Edits to a nanobody modelled against a Streptomyces helicase associated domain protein

The target was a helicase associated domain protein from Streptomyces, possibly a single domain of it. Its site comprised two helical stretches, a short strand and adjoining loops.

Target sequence: MQLLELFLHRHGRAPTARETLRVDGDTVQIGAWLAKARTKHRADGLPDEHASLVAALFDGDWTNDTAQPVALV

Starting nanobody (VHH): QVQLQESGGGLVQPGGSLRLSCSASGSSISNALMGWYRQALGKQRELVANILSTGRTLYIDSVKGRFTISRDNAKNMVYLQMNSLKPEDTAVYFCNALYESRATPGDYKYYWGQGTQVTVSS

All structures, and all gains, losses and neutral effects, were estimated by computation rather than measured. Numbering is sequential along each chain, not by an antibody scheme. Each mutant was made from the current lead, initially the starting nanobody, and residues are the nanobody's unless assigned to the target.

The first mutant, N96L/E100M/Y108K/Y110M, underperformed in silico. In CDR3, Asn96 had hydrogen-bonded to target Gln2, Glu100 had formed a salt bridge with target Arg10, and the tyrosines had covered target Leu3, Leu6, Leu21 and Val23. No reliable pose emerged, plausibly because polar anchors and hydrophobic cover were disturbed together.

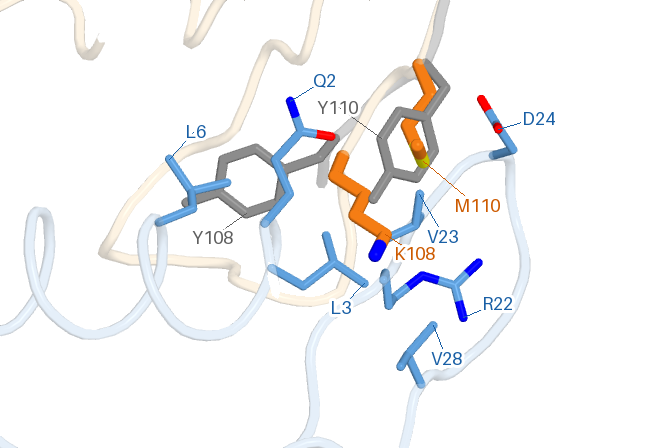
Y108K and Y110M laid onto the earlier pose, with old side chains gray, new ones orange, and target residues including Leu3, Leu6 and Val23 blue. Each close-up shows one of several predicted models, with close polar atoms joined by dashes; the text counts only contacts that most of the models share.

The CDR2 pair N50A/R56K was predicted to weaken binding. Asn50 had hydrogen-bonded to target Glu5, while Arg56 had paired with that glutamate and bonded to the backbone of target Ala56. The mutant could not be placed confidently. Alanine lacks a polar side chain, and lysine may not reproduce arginine's spread of hydrogen bonds.

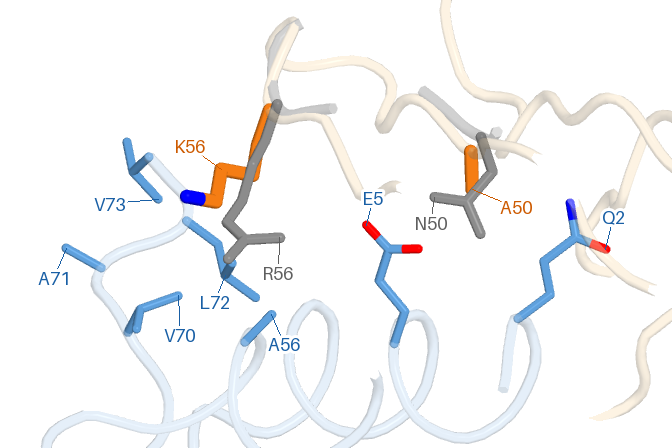
N50A and R56K near target Glu5, Ala56 and Leu72.

For N50K/L58G, the predicted effect was negative. Lysine might have complemented target Glu5, but glycine removed the side chain that had rested against target Leu53 and Leu57. The pose was uncertain, and neither edit could be blamed alone.

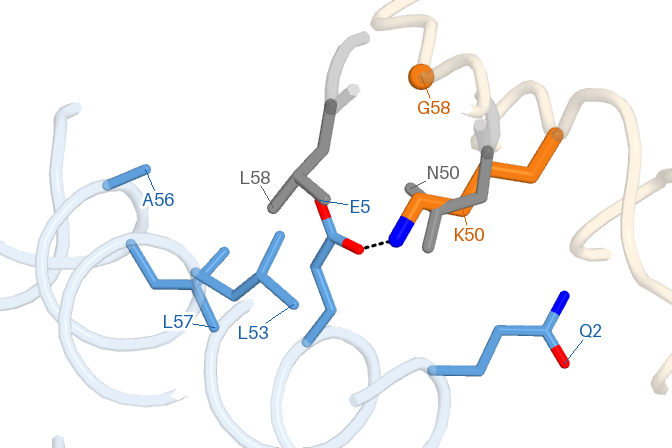
N50K and L58G with target Glu5, Leu53 and Leu57.

L33I/Y108D was about level with the current lead by the score and was not kept. The nanobody adopted a different pose, in which Ile33 of CDR1 reached target Met1 and Leu53 as well as Gln2. Asp108 hydrogen-bonded to target His50, whereas Tyr108 had lain along the target strand. The tie therefore did not show that aspartate suited the original site.

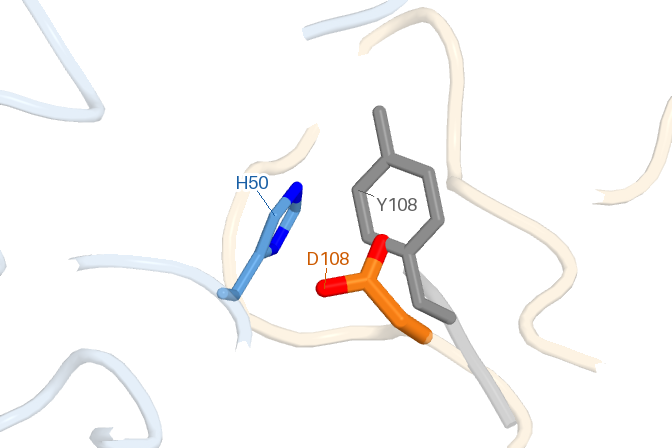
Y108D and target His50, with the old binder laid onto the new pose.

L52K/K109N was inferior by the score. Leu52 had lain against target Glu5 and His9, whereas Lys109 had only grazed target Asp24. With no dependable model of the new complex, the cause remained unclear.

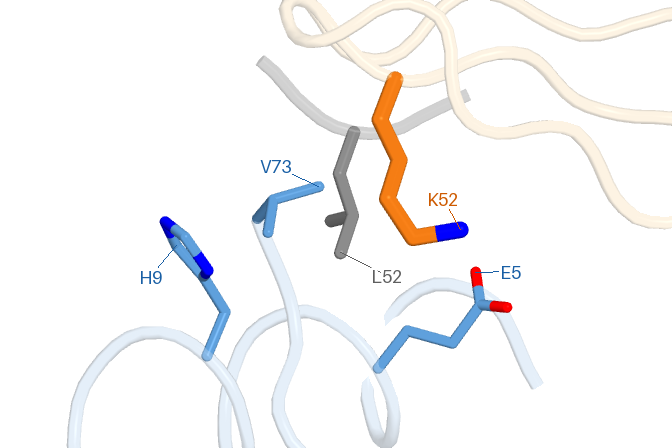
L52K beside target Glu5, His9 and Val73.

Combining D107L with Y110S was predicted to impair binding. Leucine could not keep the salt bridge from Asp107 to target Arg22, and serine offered little to replace the Tyr110 ring against target Leu3 and Val23. Either loss might explain why no convincing pose was found.

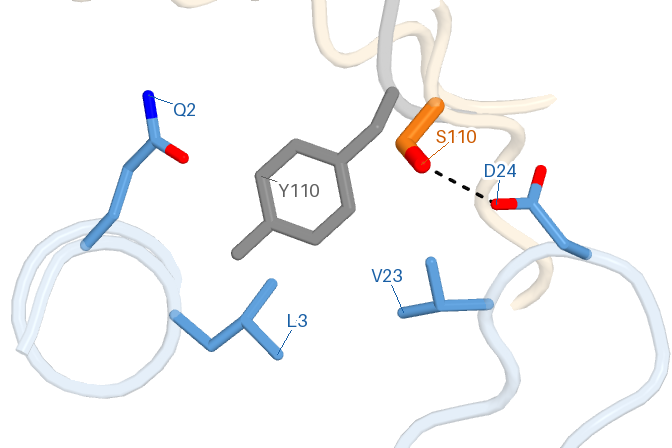
Y110S near target Leu3, Val23 and Asp24.

The L33Y/L98S mutant underperformed in silico. Both leucines had contacted target Gln2, and Leu98 had also covered target Leu3 and Leu6. The new pose was unresolved, but a small polar serine seemed a poor match for that hydrophobic helix face.

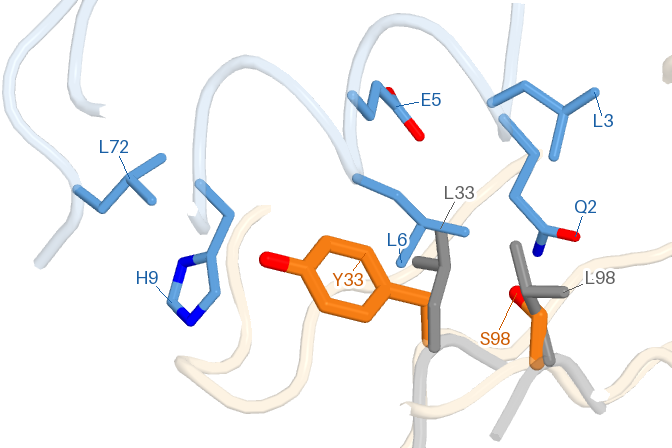
L33Y and L98S with target Gln2, Leu3 and Leu6.

L52N/L98Y was predicted to strengthen binding and became the current lead. Tyr98 kept the contacts with target Gln2, Leu3 and Leu6, while Asn52 only brushed target Glu5, His9 and Leu72. Elsewhere, Leu33, Leu47 and Tyr110 gained packing against target Glu5, Gln2 and Asp24, respectively. The larger ring may have filled the space beside the helix better, although the edits were not tested separately.

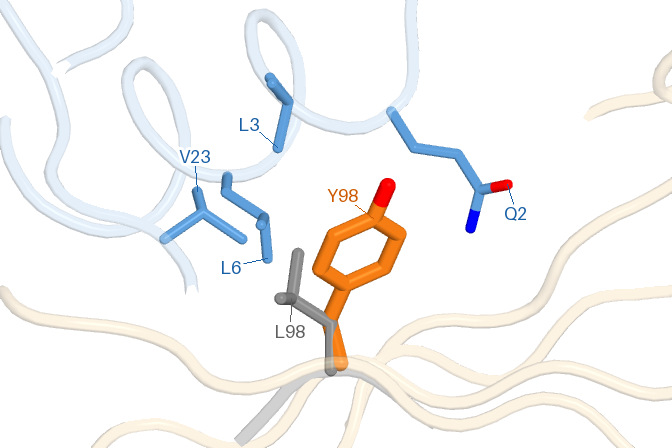
L98Y among target Gln2, Leu3, Leu6 and Val23.

The predicted effect of R102P/K109R was neutral, and the edits were not retained. Position 102 had no persistent target contact before or after, and arginine at 109 skimmed target Asp24 just as lysine had, consistent with both positions being peripheral.

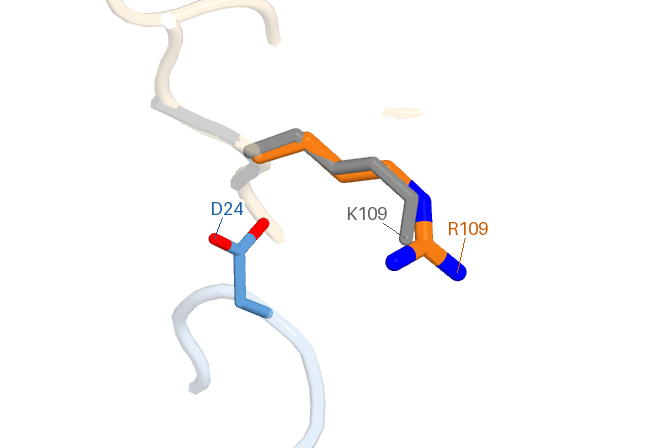
K109R and target Asp24.

N52H/G106W was inferior to the current lead by the score. Both positions had made only glancing contact; now His52 met target His9, and Trp106 lay against target Arg10 and His11 with a backbone bond to target Arg22. However, Leu33 and Leu47 lost their recently gained packing, suggesting that added bulk at the edge shifted the rest of the interface.

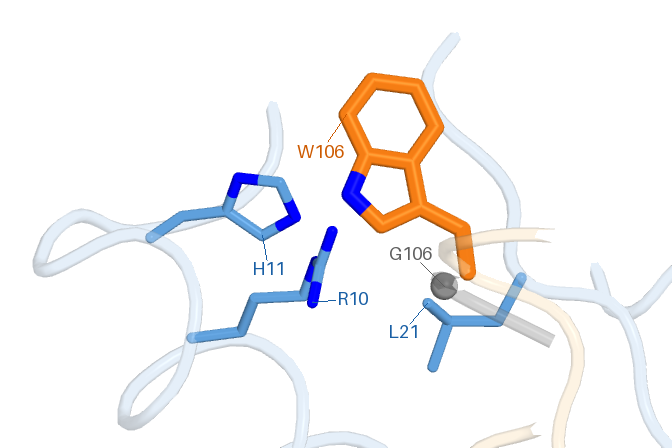
G106W near target Arg10, His11 and Leu21.

A103T/Y110L outperformed the current lead in silico by a wide margin and replaced it. Thr103, like alanine, made no lasting target contact. Tyr110 had leaned on target Val23 and Asp24, whereas Leu110 made a backbone hydrogen bond to that aspartate. Tyr98 now reached target Val23, Arg56 bonded to the backbone of target Ala71, and Leu47 moved from target Gln2 to Met1. A smaller residue at 110 may have let Tyr98 settle closer to the strand, though a contribution from Thr103 was not excluded.

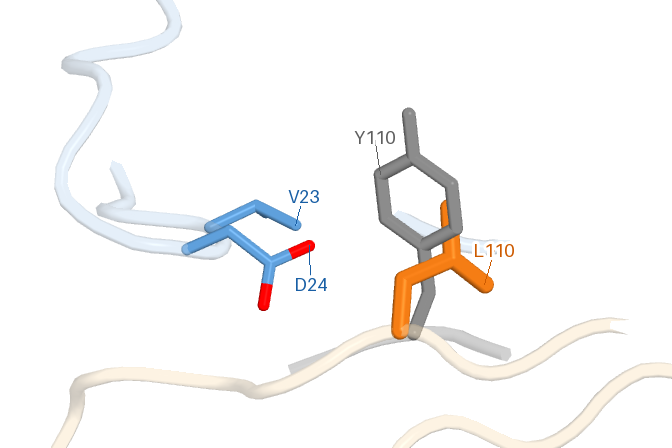
Y110L beside target Val23 and Asp24.

I29L/S53N/T103A/L110Y was predicted to weaken binding greatly. Tyr110 returned to target Val23, Asn53 lost the serine's hydrogen bond to target His9, and positions 29 and 103 still had no steady contact. Leu47, Arg56 and Leu58 lost contacts with target Met1, Ala71 and Leu53, respectively. This supported the value of the preceding pair, although the other edits confounded the reversal.

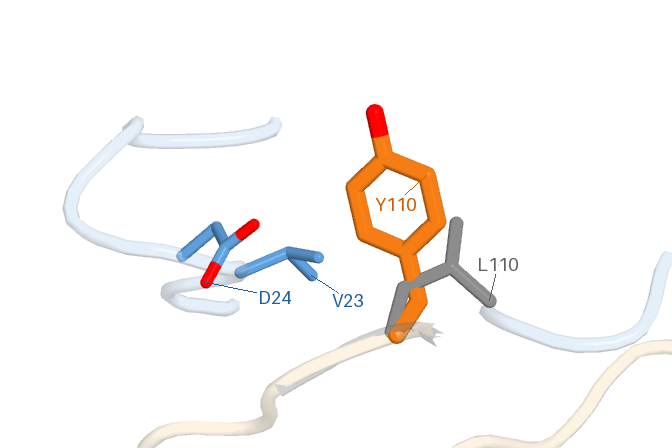
L110Y beside target Val23 and Asp24.

With Y108H/L110R, the predicted effect was strongly negative. Tyr108 had covered target Leu6 and Leu21 while its backbone paired with target Arg22 and Asp24, and Leu110 had also bonded to that aspartate. No trustworthy pose remained, perhaps because more polar side chains suited this largely hydrophobic patch poorly.

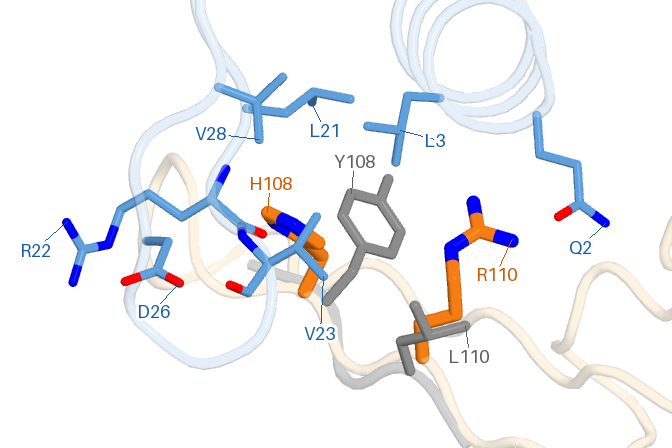
Y108H and L110R laid onto the earlier pose near target Leu3, Leu21 and Val23.

N50D/Y59E/D107E/Y108L was superior by the score and became the current lead. Leu108 kept the backbone pairing with the strand and nestled against target Leu6 and Val23. Glu107 gave up the salt bridge to target Arg22 but lay along target Arg22 and Asp24 and bonded to the backbone of target Gly25. Gly106 gained a backbone hydrogen bond to target Arg10, and position 59 stayed marginal. Against this, Asp50 put a like charge beside target Glu5 in place of a hydrogen bond, and Ser53 lost its bond to target His9. The CDR3 changes may have outweighed these costs.

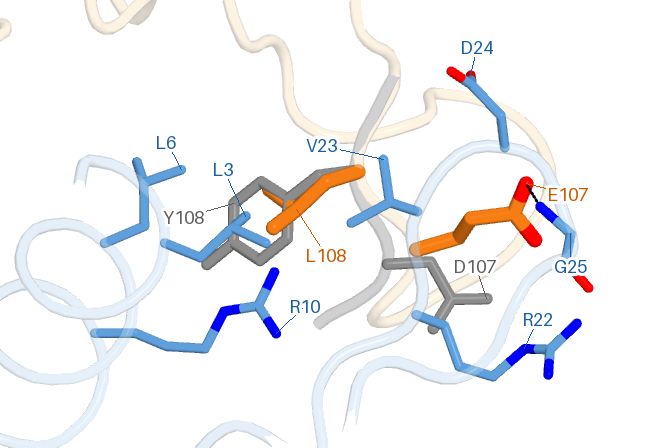
Y108L and D107E with target Leu6, Arg22, Val23, Asp24 and Gly25.

G35Y/N52M/Y98G/G106F was predicted to impair binding severely. It removed the Tyr98 ring that had spanned target Gln2, Leu3, Leu6 and Val23, and replaced glycines near target Gln2 and Arg10 with bulky aromatics. Asn52 had made only light contact. A cavity, crowding or both could explain the lack of a credible pose.

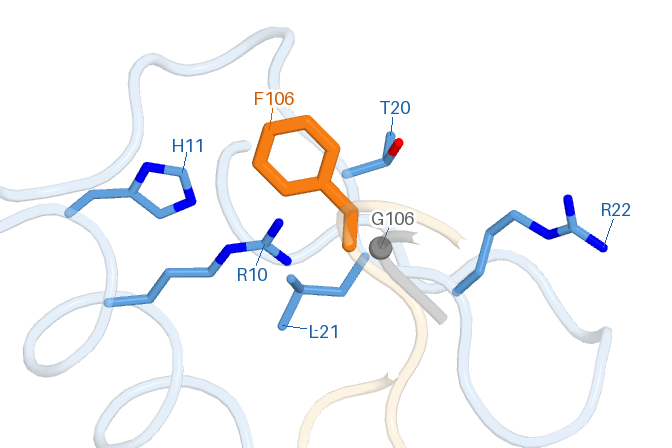
G106F near target Arg10, His11 and Arg22.

E100D/L108T underperformed markedly in silico. No pose could be assigned with confidence. The shorter aspartate may have struggled to reach target Arg10, and the small, branched threonine may have covered target Leu6 and Val23 less well than leucine had.

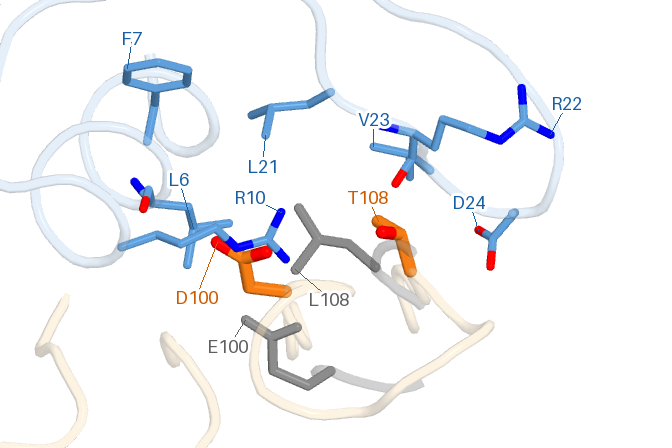
L108T and E100D laid onto the earlier pose near target Leu6, Arg10 and Val23.

The best design overall carried N50D, L52N, Y59E, L98Y, A103T, D107E, Y108L and Y110L. It was far superior to the start by the score, and its interface was predicted with moderate confidence.

Final nanobody: QVQLQESGGGLVQPGGSLRLSCSASGSSISNALMGWYRQALGKQRELVADINSTGRTLEIDSVKGRFTISRDNAKNMVYLQMNSLKPEDTAVYFCNAYYESRTTPGELKLYWGQGTQVTVSS

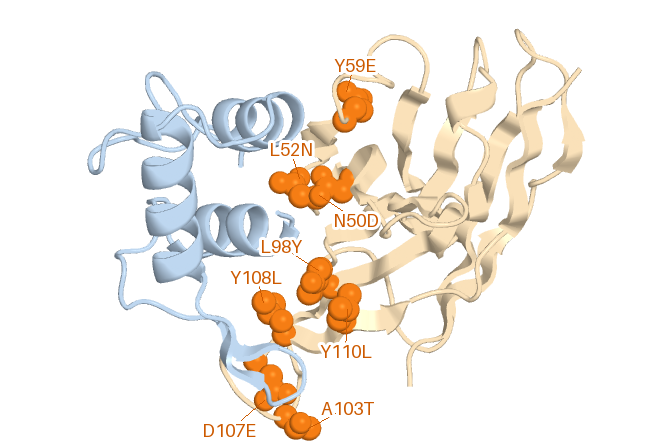
The final complex, with the target pale blue, the nanobody pale orange and side chains that differ from the start as orange spheres.

The predictions favored a binder whose CDR3 covered the target's first helix and paired with its strand, though edits always came in groups and individual preferences remained inferences. That meant tyrosine at 98 over target Leu3, Leu6 and Val23, leucines at 108 and 110 with backbone bonds along the strand, glutamate at 100 for target Arg10, an acidic residue at 107 and glycine at 106. Around this core, Tyr37 and Asn96 hydrogen-bonded to target Gln2, Arg56 held the backbone of target Ala56, and hydrophobic Leu58 and Ile60 covered target Leu53. Asp50 was tolerated beside target Glu5 but was not shown to help. The predictions disfavored mutants with small residues at 58 or 98, bulky aromatics at 106, or polar and charged replacements at 108 and 110, apart from one tie in a different pose.